Our target was a DUF7878 domain-containing protein from Exiguobacterium.

Here is its sequence: MSSQITCTYDFLNSPHAISNSSAKDIPTILSIEATFKIMIDHALYLETSLSIFEFYKSLYRWKRQVTSTFTPAFYYFSVEFDHDDEGAIVSMVPHAKQGNIQSIWGDERVNTLFPLDILVTCLFDLERQLRFDLEAYFDIQLDAFIRHIPYTLAKF

And here is the starting nanobody: QVQLVESGGGMVQPGGSLRLSCAASGFTIRDASMSWVRRAPGKGPEWVSYISRRRGLTDYADSVKGRFTISRDNAKNTLYLQMNSLKPEDTALYYCARAKGPGRSGAYDIWGQGTQVTVSS

Predicted structure:
């Protein structure tokens, strides 16, 4: 049997919590949260609240770096947390033709390698669906926000 | 009182067309995100199509893309589903529903009672 991974989210704020007039309002952008869940083989790996625009920005930037011959590691770090504790809130790290998804808050008992193409498809679908849902739910034009959404680079 | 009432279902041959209507009362349909959801015999609910509040951004299940079109008429407070090139696999009870959350993965707080679509030769 092949391993399964599912990423889901639910927005925690009113559809009216943000509008196009807030496209440069970083405190408001960071205040928009979602419950985010990762299930691996029907086991809960991660359930947390996160700044959904900030998480989207990390997906957006990573996706733009992916090519047909190269898949960089994905990392989500937040400006609101101290990352001295060994890593990203969410990461996907390639290992040749496989990879894993990890979180500093995830269930440490769950450690599954997946075919890399499965993980890349999962993250691409997540970015595409999240872009649509952010615009549809909040009634905004996300392109006006993207450059102003905070992004934290990995510190090595 | 908030209510959704579907109509326009019926029997049709494969390749035929139907237009479903969903009349909304007790709220303004322009201000709501809406979906069509179907339930085939012996199966669970399957999301079909979505239209966002105000801007009217649309999305479709892969199984219906290019054949179905969701729309609304704000003056009549009515949601539509135009179904073309119907297949036997489209046979189902079709519901309209008001979304509370993100697109296809969101919760629905108001449902209609459904309208039956049957596609058979």
């Amino acid at each position: 049997m092949s391993s399964q991974i599912t990423c889901t989210y639910d927005f925690l704020n009113s559809p009216h919590a943000i509008s196009n007039s807030s496209a440069k309002d970083i405190p408001t952008i960071l205040s928009i949260e979602a419950t985010f869940k990762i299930m691996i083989d029907h086991a809960l790996y991660l359930e947390t609240s996160l700044s959904i625009f900030e998480f989207y920005k990390s997906l957006y930037r990573w996706k733009r770096q992916v090519t047909s011959t190269f898949t960089p590691a994905f990392y989500y770090f937040s400006v609101e947390f101290d990352h001295d504790d060994e890593g990203a809130i969410v990461s996907m790290v390639p290992h040749a033709k496989q990879g894993n998804i990890q979180s500093i808050w995830g269930d440490e008992r769950v450690n599954t390698l997946f075919p890399l193409d499965i993980l890349v498809t999962c993250l691409f679908d997540l970015e595409r669906q999240l872009r649509f849902d952010l615009e549809a739910y909040f009634d905004i034009q996300l392109d006006a926000f993207i450059r102003h959404i905070p992004y934290t680079l990995a510190k090595f | 009182q908030v209510q959704l009432v579907e109509s326009g279902g019926g029997m049709v041959q494969p390749g035929g067309s139907l237009r479903l209507s969903c009349a909304a009362s007790g709220f303004t349909i322009r201000d709501a995100s809406m979906s069509w959801v179907r339930r085939a015999p012996g199966k669970g609910p399957e999301w079909v199509s979505y239209i966002s509040r105000r801007r009217g951004l649309t999305d479709y299940a892969d199984s219906v893309k290019g054949r179905f079109t969701i729309s609304r008429d704000n003056a009549k407070n009515t949601l539509y589903l135009q179904m073309n090139s119907l297949k036997p696999e489209d046979t189902a009870l079709y519901y309209c529903a008001r979304a509370k959350g993100p697109g296809r993965s969101g919760a629905y707080d108001i449902w209609g009672q459904g309208t039956q679509v049957t596609v058979s030769s």

All the structures and binding outcomes that follow were computed, not measured.

## Mutant 1: L57R

We began in the binder's CDR2 loop, where L57R produced looser predicted binding than the starting design, our first baseline. A hydrophobic side chain had become a long, positively charged one. Neither version could be placed reliably on the target, so there were no contacts to explain the loss.

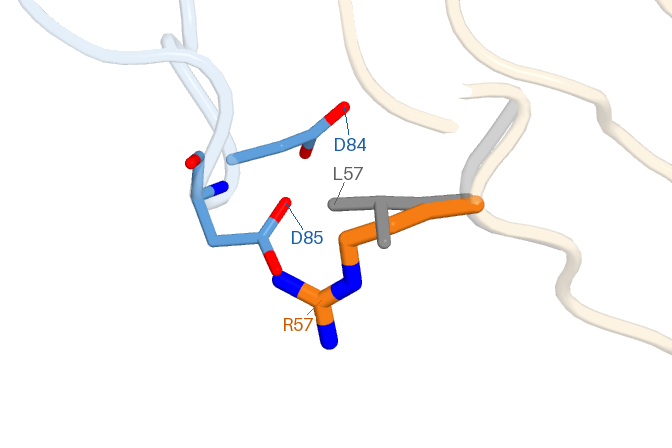
L57R, with the old binder laid onto the new pose: the old side chain is gray, the new one orange, and target residues D84 and D85 blue. Each close-up shows one of several predicted models, with close polar atoms joined by dashes; the text goes by what most predictions agree on, which may be fewer bonds.

## Mutant 2: Y50F, S52T, G103L

Next to the baseline, the mutant carrying Y50F, S52T and G103L was predicted to bind worse. CDR2 lost a hydroxyl and gained a methyl group, while a flexible CDR3 glycine became a bulky leucine. The binding geometry stayed uncertain, and no single mutation could be blamed.

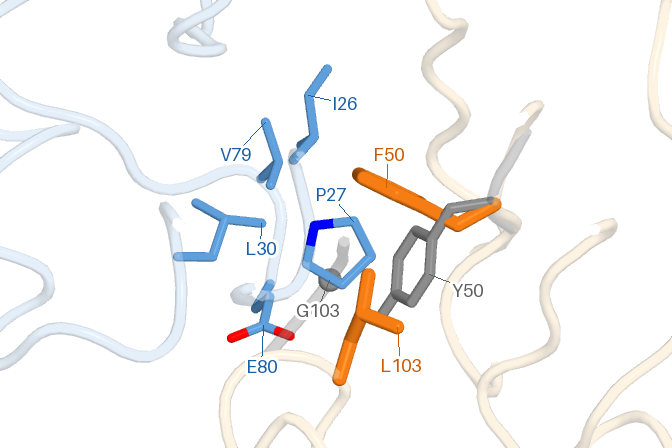
Y50F and G103L, with the old binder laid onto the new pose, and target residues I26, P27, L30, V79 and E80.

## Mutant 3: R55I

With R55I in place, modelled binding was weaker than for the baseline. This CDR2 mutation traded a charged hydrogen-bond donor for a branched hydrocarbon. What either side chain touched remained unresolved.

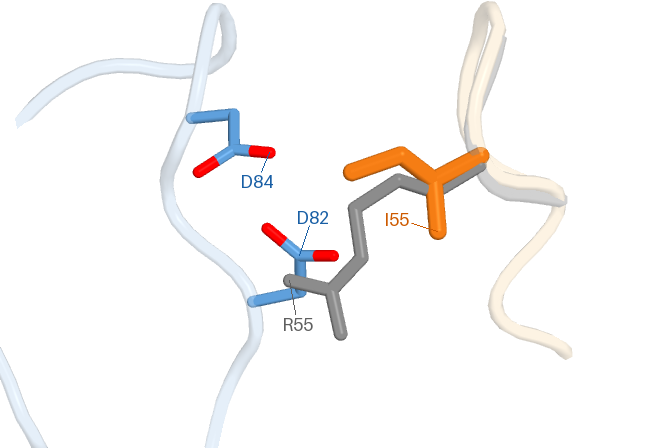
R55I, with the old binder overlaid on the new pose, and target residues D82 and D84.

## Mutant 4: R104G

Over in CDR3, R104G led to a loss of predicted affinity. Glycine removed a positive charge and gave the backbone more freedom, but without a dependable complex we could not tell which mattered.

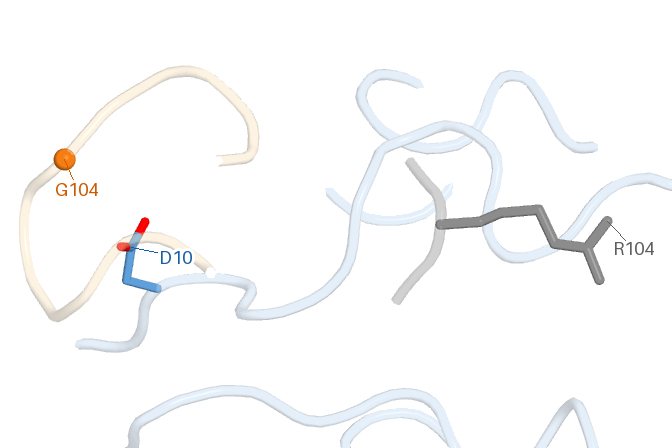
R104G, with the old binder laid onto the new pose, and target residue D10.

## Mutant 5: S52W, L57Q, K100T

Together, S52W, L57Q and K100T produced looser computed binding than the baseline. They put a large aromatic ring and a polar amide into CDR2 and took a charge out of CDR3. The nanobody still had no clear place on the target, leaving the cause open.

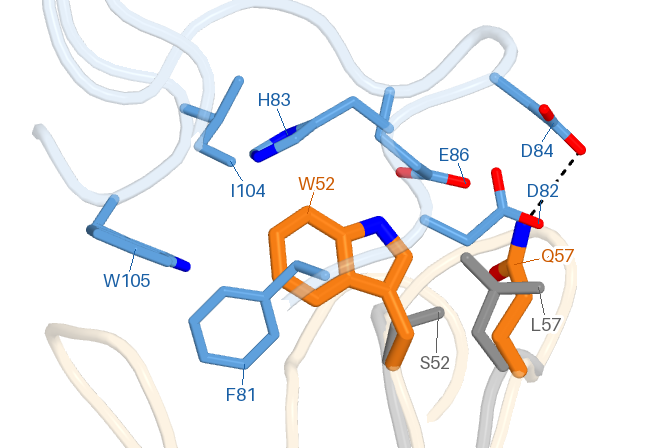
S52W and L57Q, with the old binder overlaid on the new pose, and target residues including F81, H83, I104 and W105.

## Mutant 6: G101V

Compared with the baseline, the G101V mutant was expected to bind worse. Valine tolerates fewer backbone shapes than glycine, so it may have constrained CDR3, although the structures were too uncertain to support that idea.

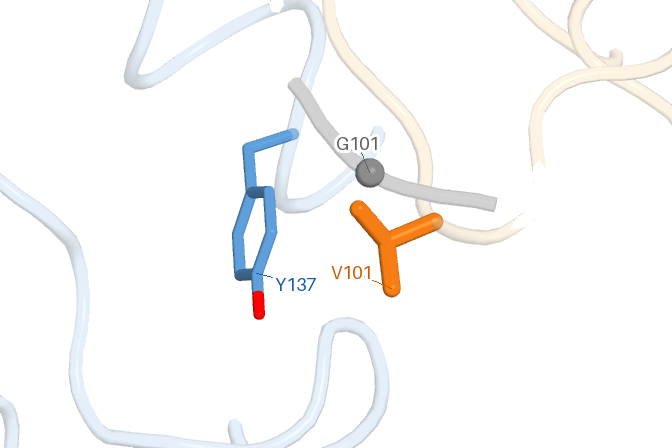
G101V, with the old binder laid onto the new pose, and target residue Y137.

## Mutant 7: S52R, R55G, Y108F

With S52R, R55G and Y108F in place, predicted binding was weaker than for the baseline. In effect, an arginine moved along CDR2, and an aromatic ring in CDR3 lost its hydroxyl. Again we had no trustworthy contacts to interpret.

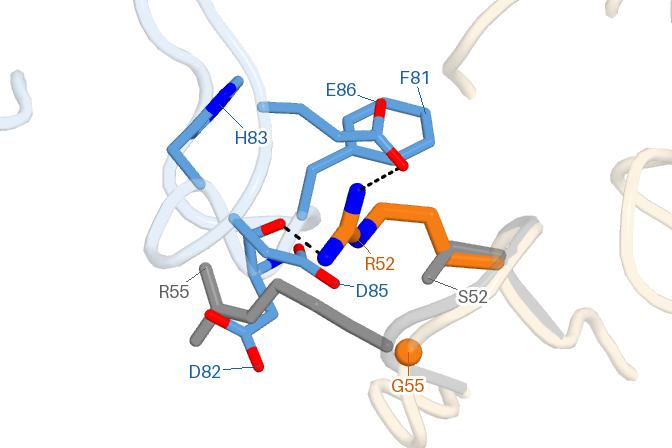
S52R and R55G, with the old binder overlaid on the new pose, and target residues F81, D82, H83, D85 and E86.

## Mutant 8: S33Y

In CDR1, S33Y brought a drop in predicted affinity. Tyrosine kept a hydroxyl but added considerable bulk, and the poorly defined complex offered no explanation. None of the mutations so far was kept, so the starting design remained our baseline.

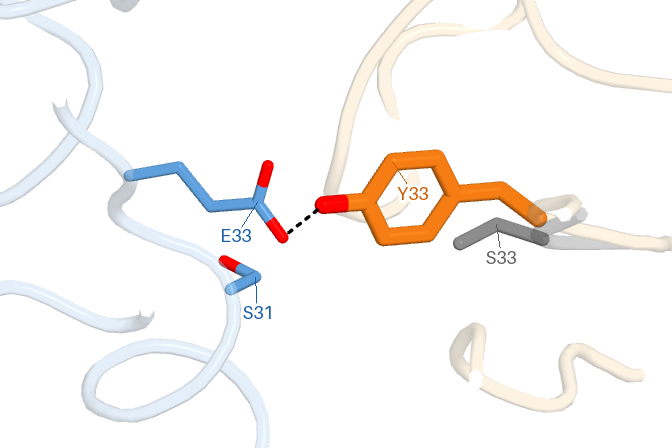
S33Y, with the old binder laid onto the new pose, and target residues S31 and E33.

## Mutant 9: A107R

A107R, in CDR3, produced tighter predicted binding than the baseline. With alanine there, the nanobody had no settled position. With arginine, we had a credible complex, in which binder R107 lay against target D10 and formed a salt bridge with it.

Arginine has both the reach and the charge to pair with a carboxylate, and that pairing plausibly helped anchor CDR3 to this strand of the target. A107R was carried forward as the new baseline.

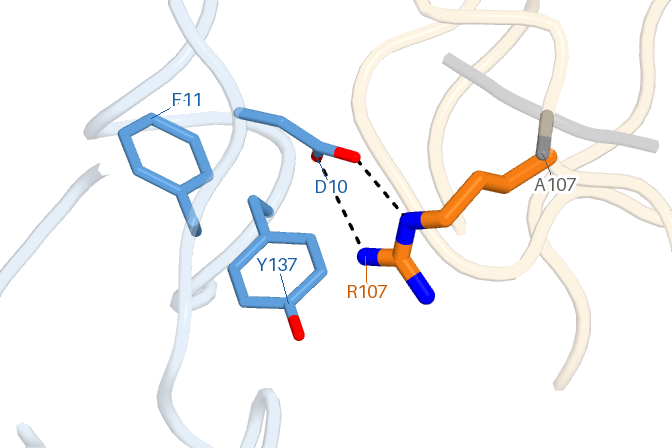
A107R, with target residues D10, F11 and Y137.

## Mutant 10: R55K

Next to this new baseline, the R55K mutant was predicted to bind far worse. In CDR2, R55 had made a hydrogen bond to the backbone of target I140, in a loop. With lysine, the whole complex became uncertain.

Notice that the positive charge survived. The likely inference was that this contact depended on the reach and hydrogen-bonding geometry of arginine's guanidinium group.

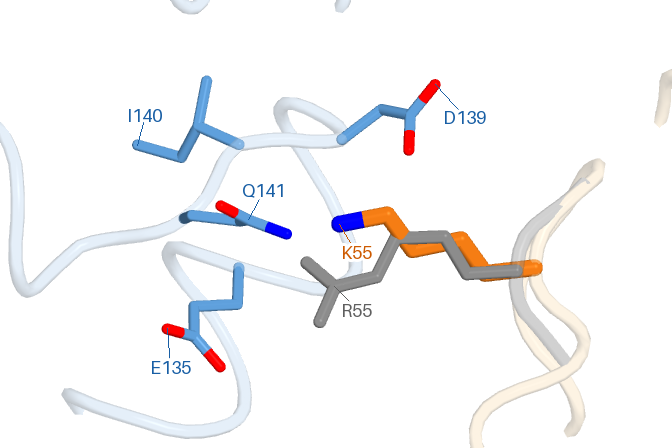
R55K, with target residues E135, D139, I140 and Q141.

## Mutant 11: S33L

With S33L in place, computed binding was far weaker than for the baseline. This CDR1 serine had made no consistent contact with the target, yet with leucine the nanobody could no longer be positioned reliably. No lost contact of the serine could explain that. Perhaps the extra bulk did not suit the binder's other loops as they then stood.

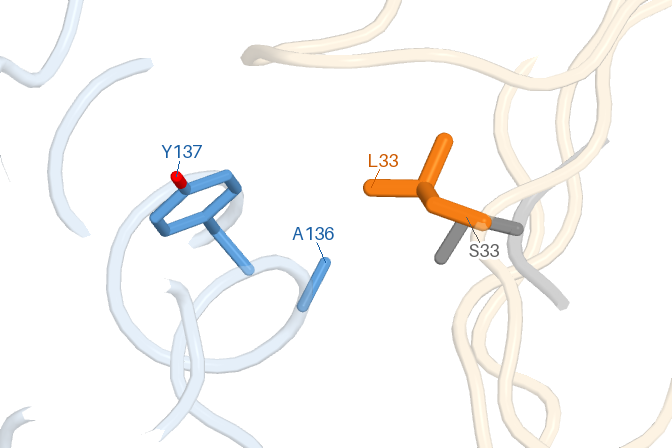
S33L, with target residues A136 and Y137.

## Mutant 12: R54G, P102S, R104K

The combination of R54G, P102S and R104K led to a large loss of predicted affinity. In CDR2, R54 had rested against target D139 and formed a salt bridge with it. In CDR3, P102 had nestled against target Y9, F11 and D133, while R104 only grazed target Q129.

The mutant had no well-defined binding mode. Losing either the charge pair or the proline's fit against aromatic rings could have been costly, but the effects could not be separated. The baseline stayed as it was.

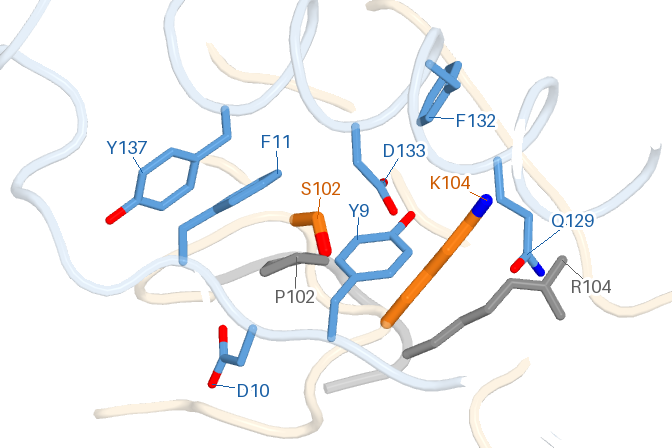
P102S and R104K, with the mutant laid onto the earlier pose, and target residues including Y9, F11, Q129 and D133.

## Mutant 13: R107V

R107V produced looser modelled binding than the baseline. The packing and salt bridge with target D10 disappeared, and valine found no lasting contact in their place. Elsewhere in CDR3, R104 gained a hydrogen bond to target Q129 but also came near the similarly charged target R128.

Alanine and valine had now both fared worse than arginine here, which supported the idea that reaching D10 with a positive charge mattered. R107 stayed.

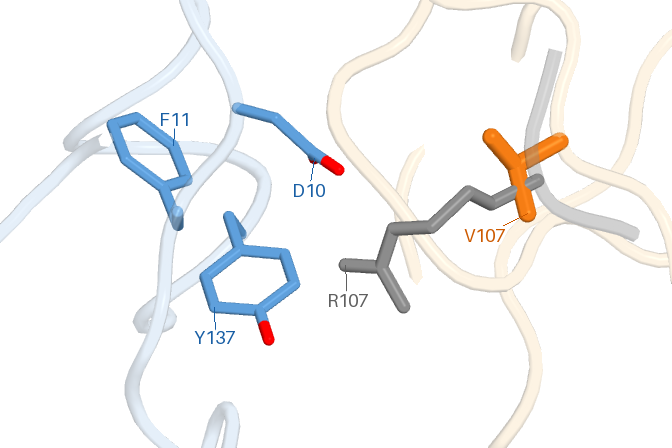
R107V, with target residues D10, F11 and Y137.

## Mutant 14: L57S

Set beside the baseline, the L57S mutant was expected to bind far worse. This CDR2 leucine had leaned on a target helix, touching F132, E135 and A136. With serine, no convincing arrangement remained.

Phenylalanine and alanine offer a nonpolar surface, and a small, polar serine probably could not cover it as leucine had. The leucine was retained.

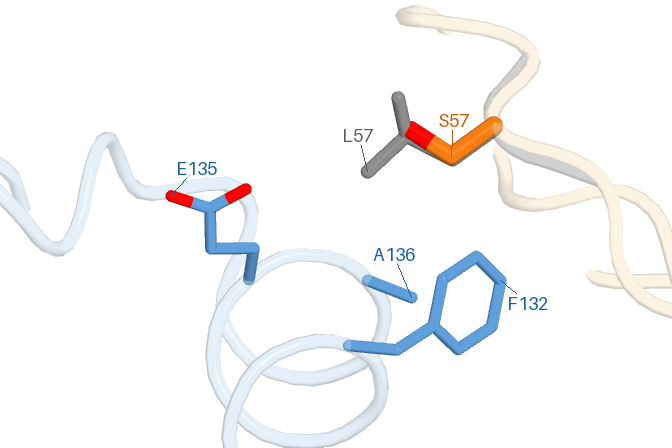
L57S, with the mutant laid onto the earlier pose, and target residues F132, E135 and A136.

## Mutant 15: S33L, G103S, S105T

With S33L, G103S and S105T in place, predicted binding was far stronger than for the baseline. Let's take them in turn. In CDR1, where serine had lacked a steady partner, L33 now packed against target Y137, a natural match between a hydrocarbon and an aromatic ring.

In CDR3, G103 had also lacked a steady partner. S103 sat against target F132 and hydrogen-bonded to target D133 through both its backbone and its side chain. Nearby, S105 had only brushed target D10. T105 packed against it and hydrogen-bonded to the backbone of target Y9, consistent with threonine keeping a hydroxyl while adding a methyl group.

Other contacts shifted too. Binder R53 gained contact with target P15, binder Y50 lost contact with target A136, and binder R104 came close to the positive charge of target R128.

Now, recall that S33L alone had been strongly unfavorable. Its effect may have depended on the CDR3 mutations, or those may have outweighed its cost. The gain belonged to the combination, and all three joined A107R in the new baseline.

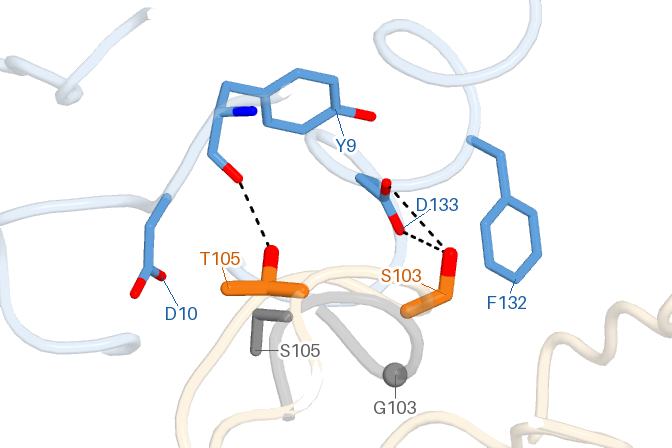
G103S and S105T, with target residues Y9, D10, F132 and D133.

## Mutant 16: L57N, P102A, R104S

L57N, P102A and R104S together brought a large fall in predicted affinity relative to that baseline. Binder L57 had covered target F132, E135 and A136, and binder P102 had fitted against target Y9, D10, F11 and D133. Binder R104 had touched target Q129 while lying near R128.

The mutant's placement was unreliable. Any relief from charge repulsion was presumably outweighed by lost packing, though we could not assign the damage to one mutation. None was kept.

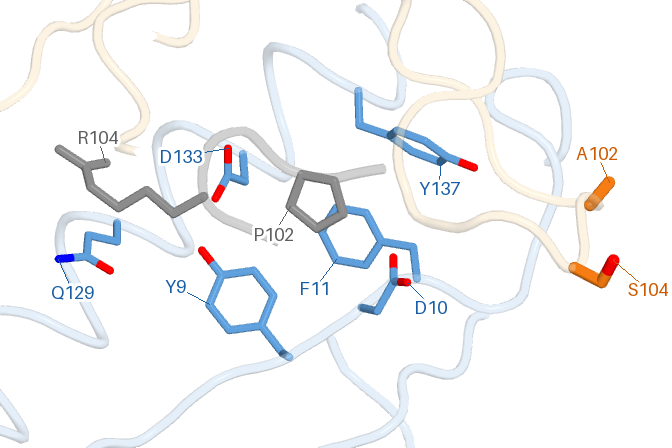
P102A and R104S, with the mutant laid onto the earlier pose, and target residues Y9, D10, F11, Q129, D133 and Y137.

## Mutant 17: P102R

P102R on its own produced much looser predicted binding than the baseline. The CDR3 proline had touched both the target strand carrying Y9, D10 and F11 and the helix carrying D133. With arginine, the complex lost its definition.

Serine and alanine had appeared here only alongside other mutations, so this mutant isolated the position. All three results fitted the inference that proline's compact ring and restrained backbone suited this spot. P102 stayed.

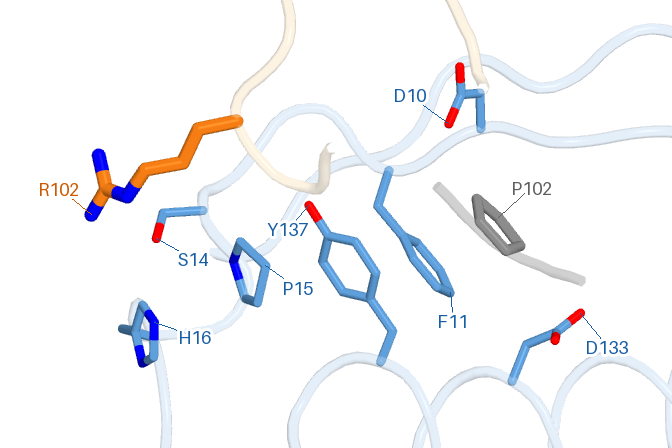
P102R, with target residues including D10, F11, P15, D133 and Y137.

## What the predictions favored

The best design overall was mutant 15, which carried S33L, G103S, S105T and A107R. It was predicted to bind far better than the starting nanobody, with a confidently modelled interface.

Here is its sequence: QVQLVESGGGMVQPGGSLRLSCAASGFTIRDALMSWVRRAPGKGPEWVSYISRRRGLTDYADSVKGRFTISRDNAKNTLYLQMNSLKPEDTALYYCARAKGPSRTGRYDIWGQGTQVTVSS

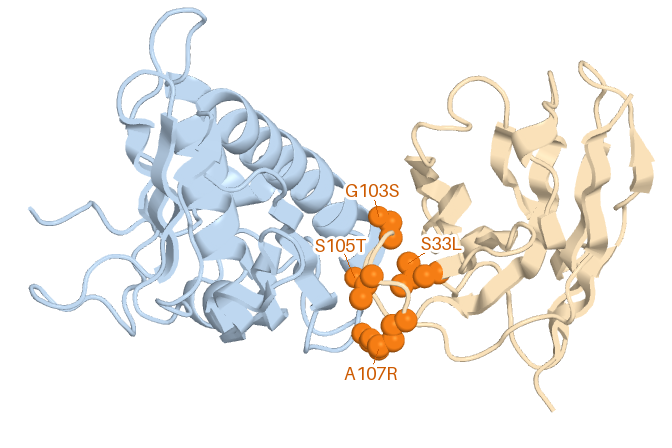
The whole final complex, with the target pale blue, the binder pale orange, and side chains that differ from the start as orange spheres.

So what did this target want from a binder? Along the target's strand, the predictions favored an arginine at binder position 107 to pair with D10, and a proline at 102 to fit against Y9 and F11. They also favored a set of three: binder L33 against target Y137, with the small hydroxyl-bearing S103 and T105 hydrogen-bonding to target D133 and the Y9 backbone.

On the target's helix, they favored a hydrophobic leucine at binder position 57 over F132 and A136, a surface also touched by binder Y50, S52 and D59. The CDR2 arginines supplied polar contacts: R53 to the backbone of target P15, Y137 and F138, R54 to the charge of D139, and R55 to the backbone of I140. Of these arginines, only R55 was tested alone.

The changes to avoid, by these predictions, were polar replacements for binder L57, small nonpolar residues at 107, loss of the proline at 102, and even lysine in place of R55. Extra bulk at binder position 33 was unfavorable alone, and appeared in a better design only alongside the two accompanying mutations in CDR3.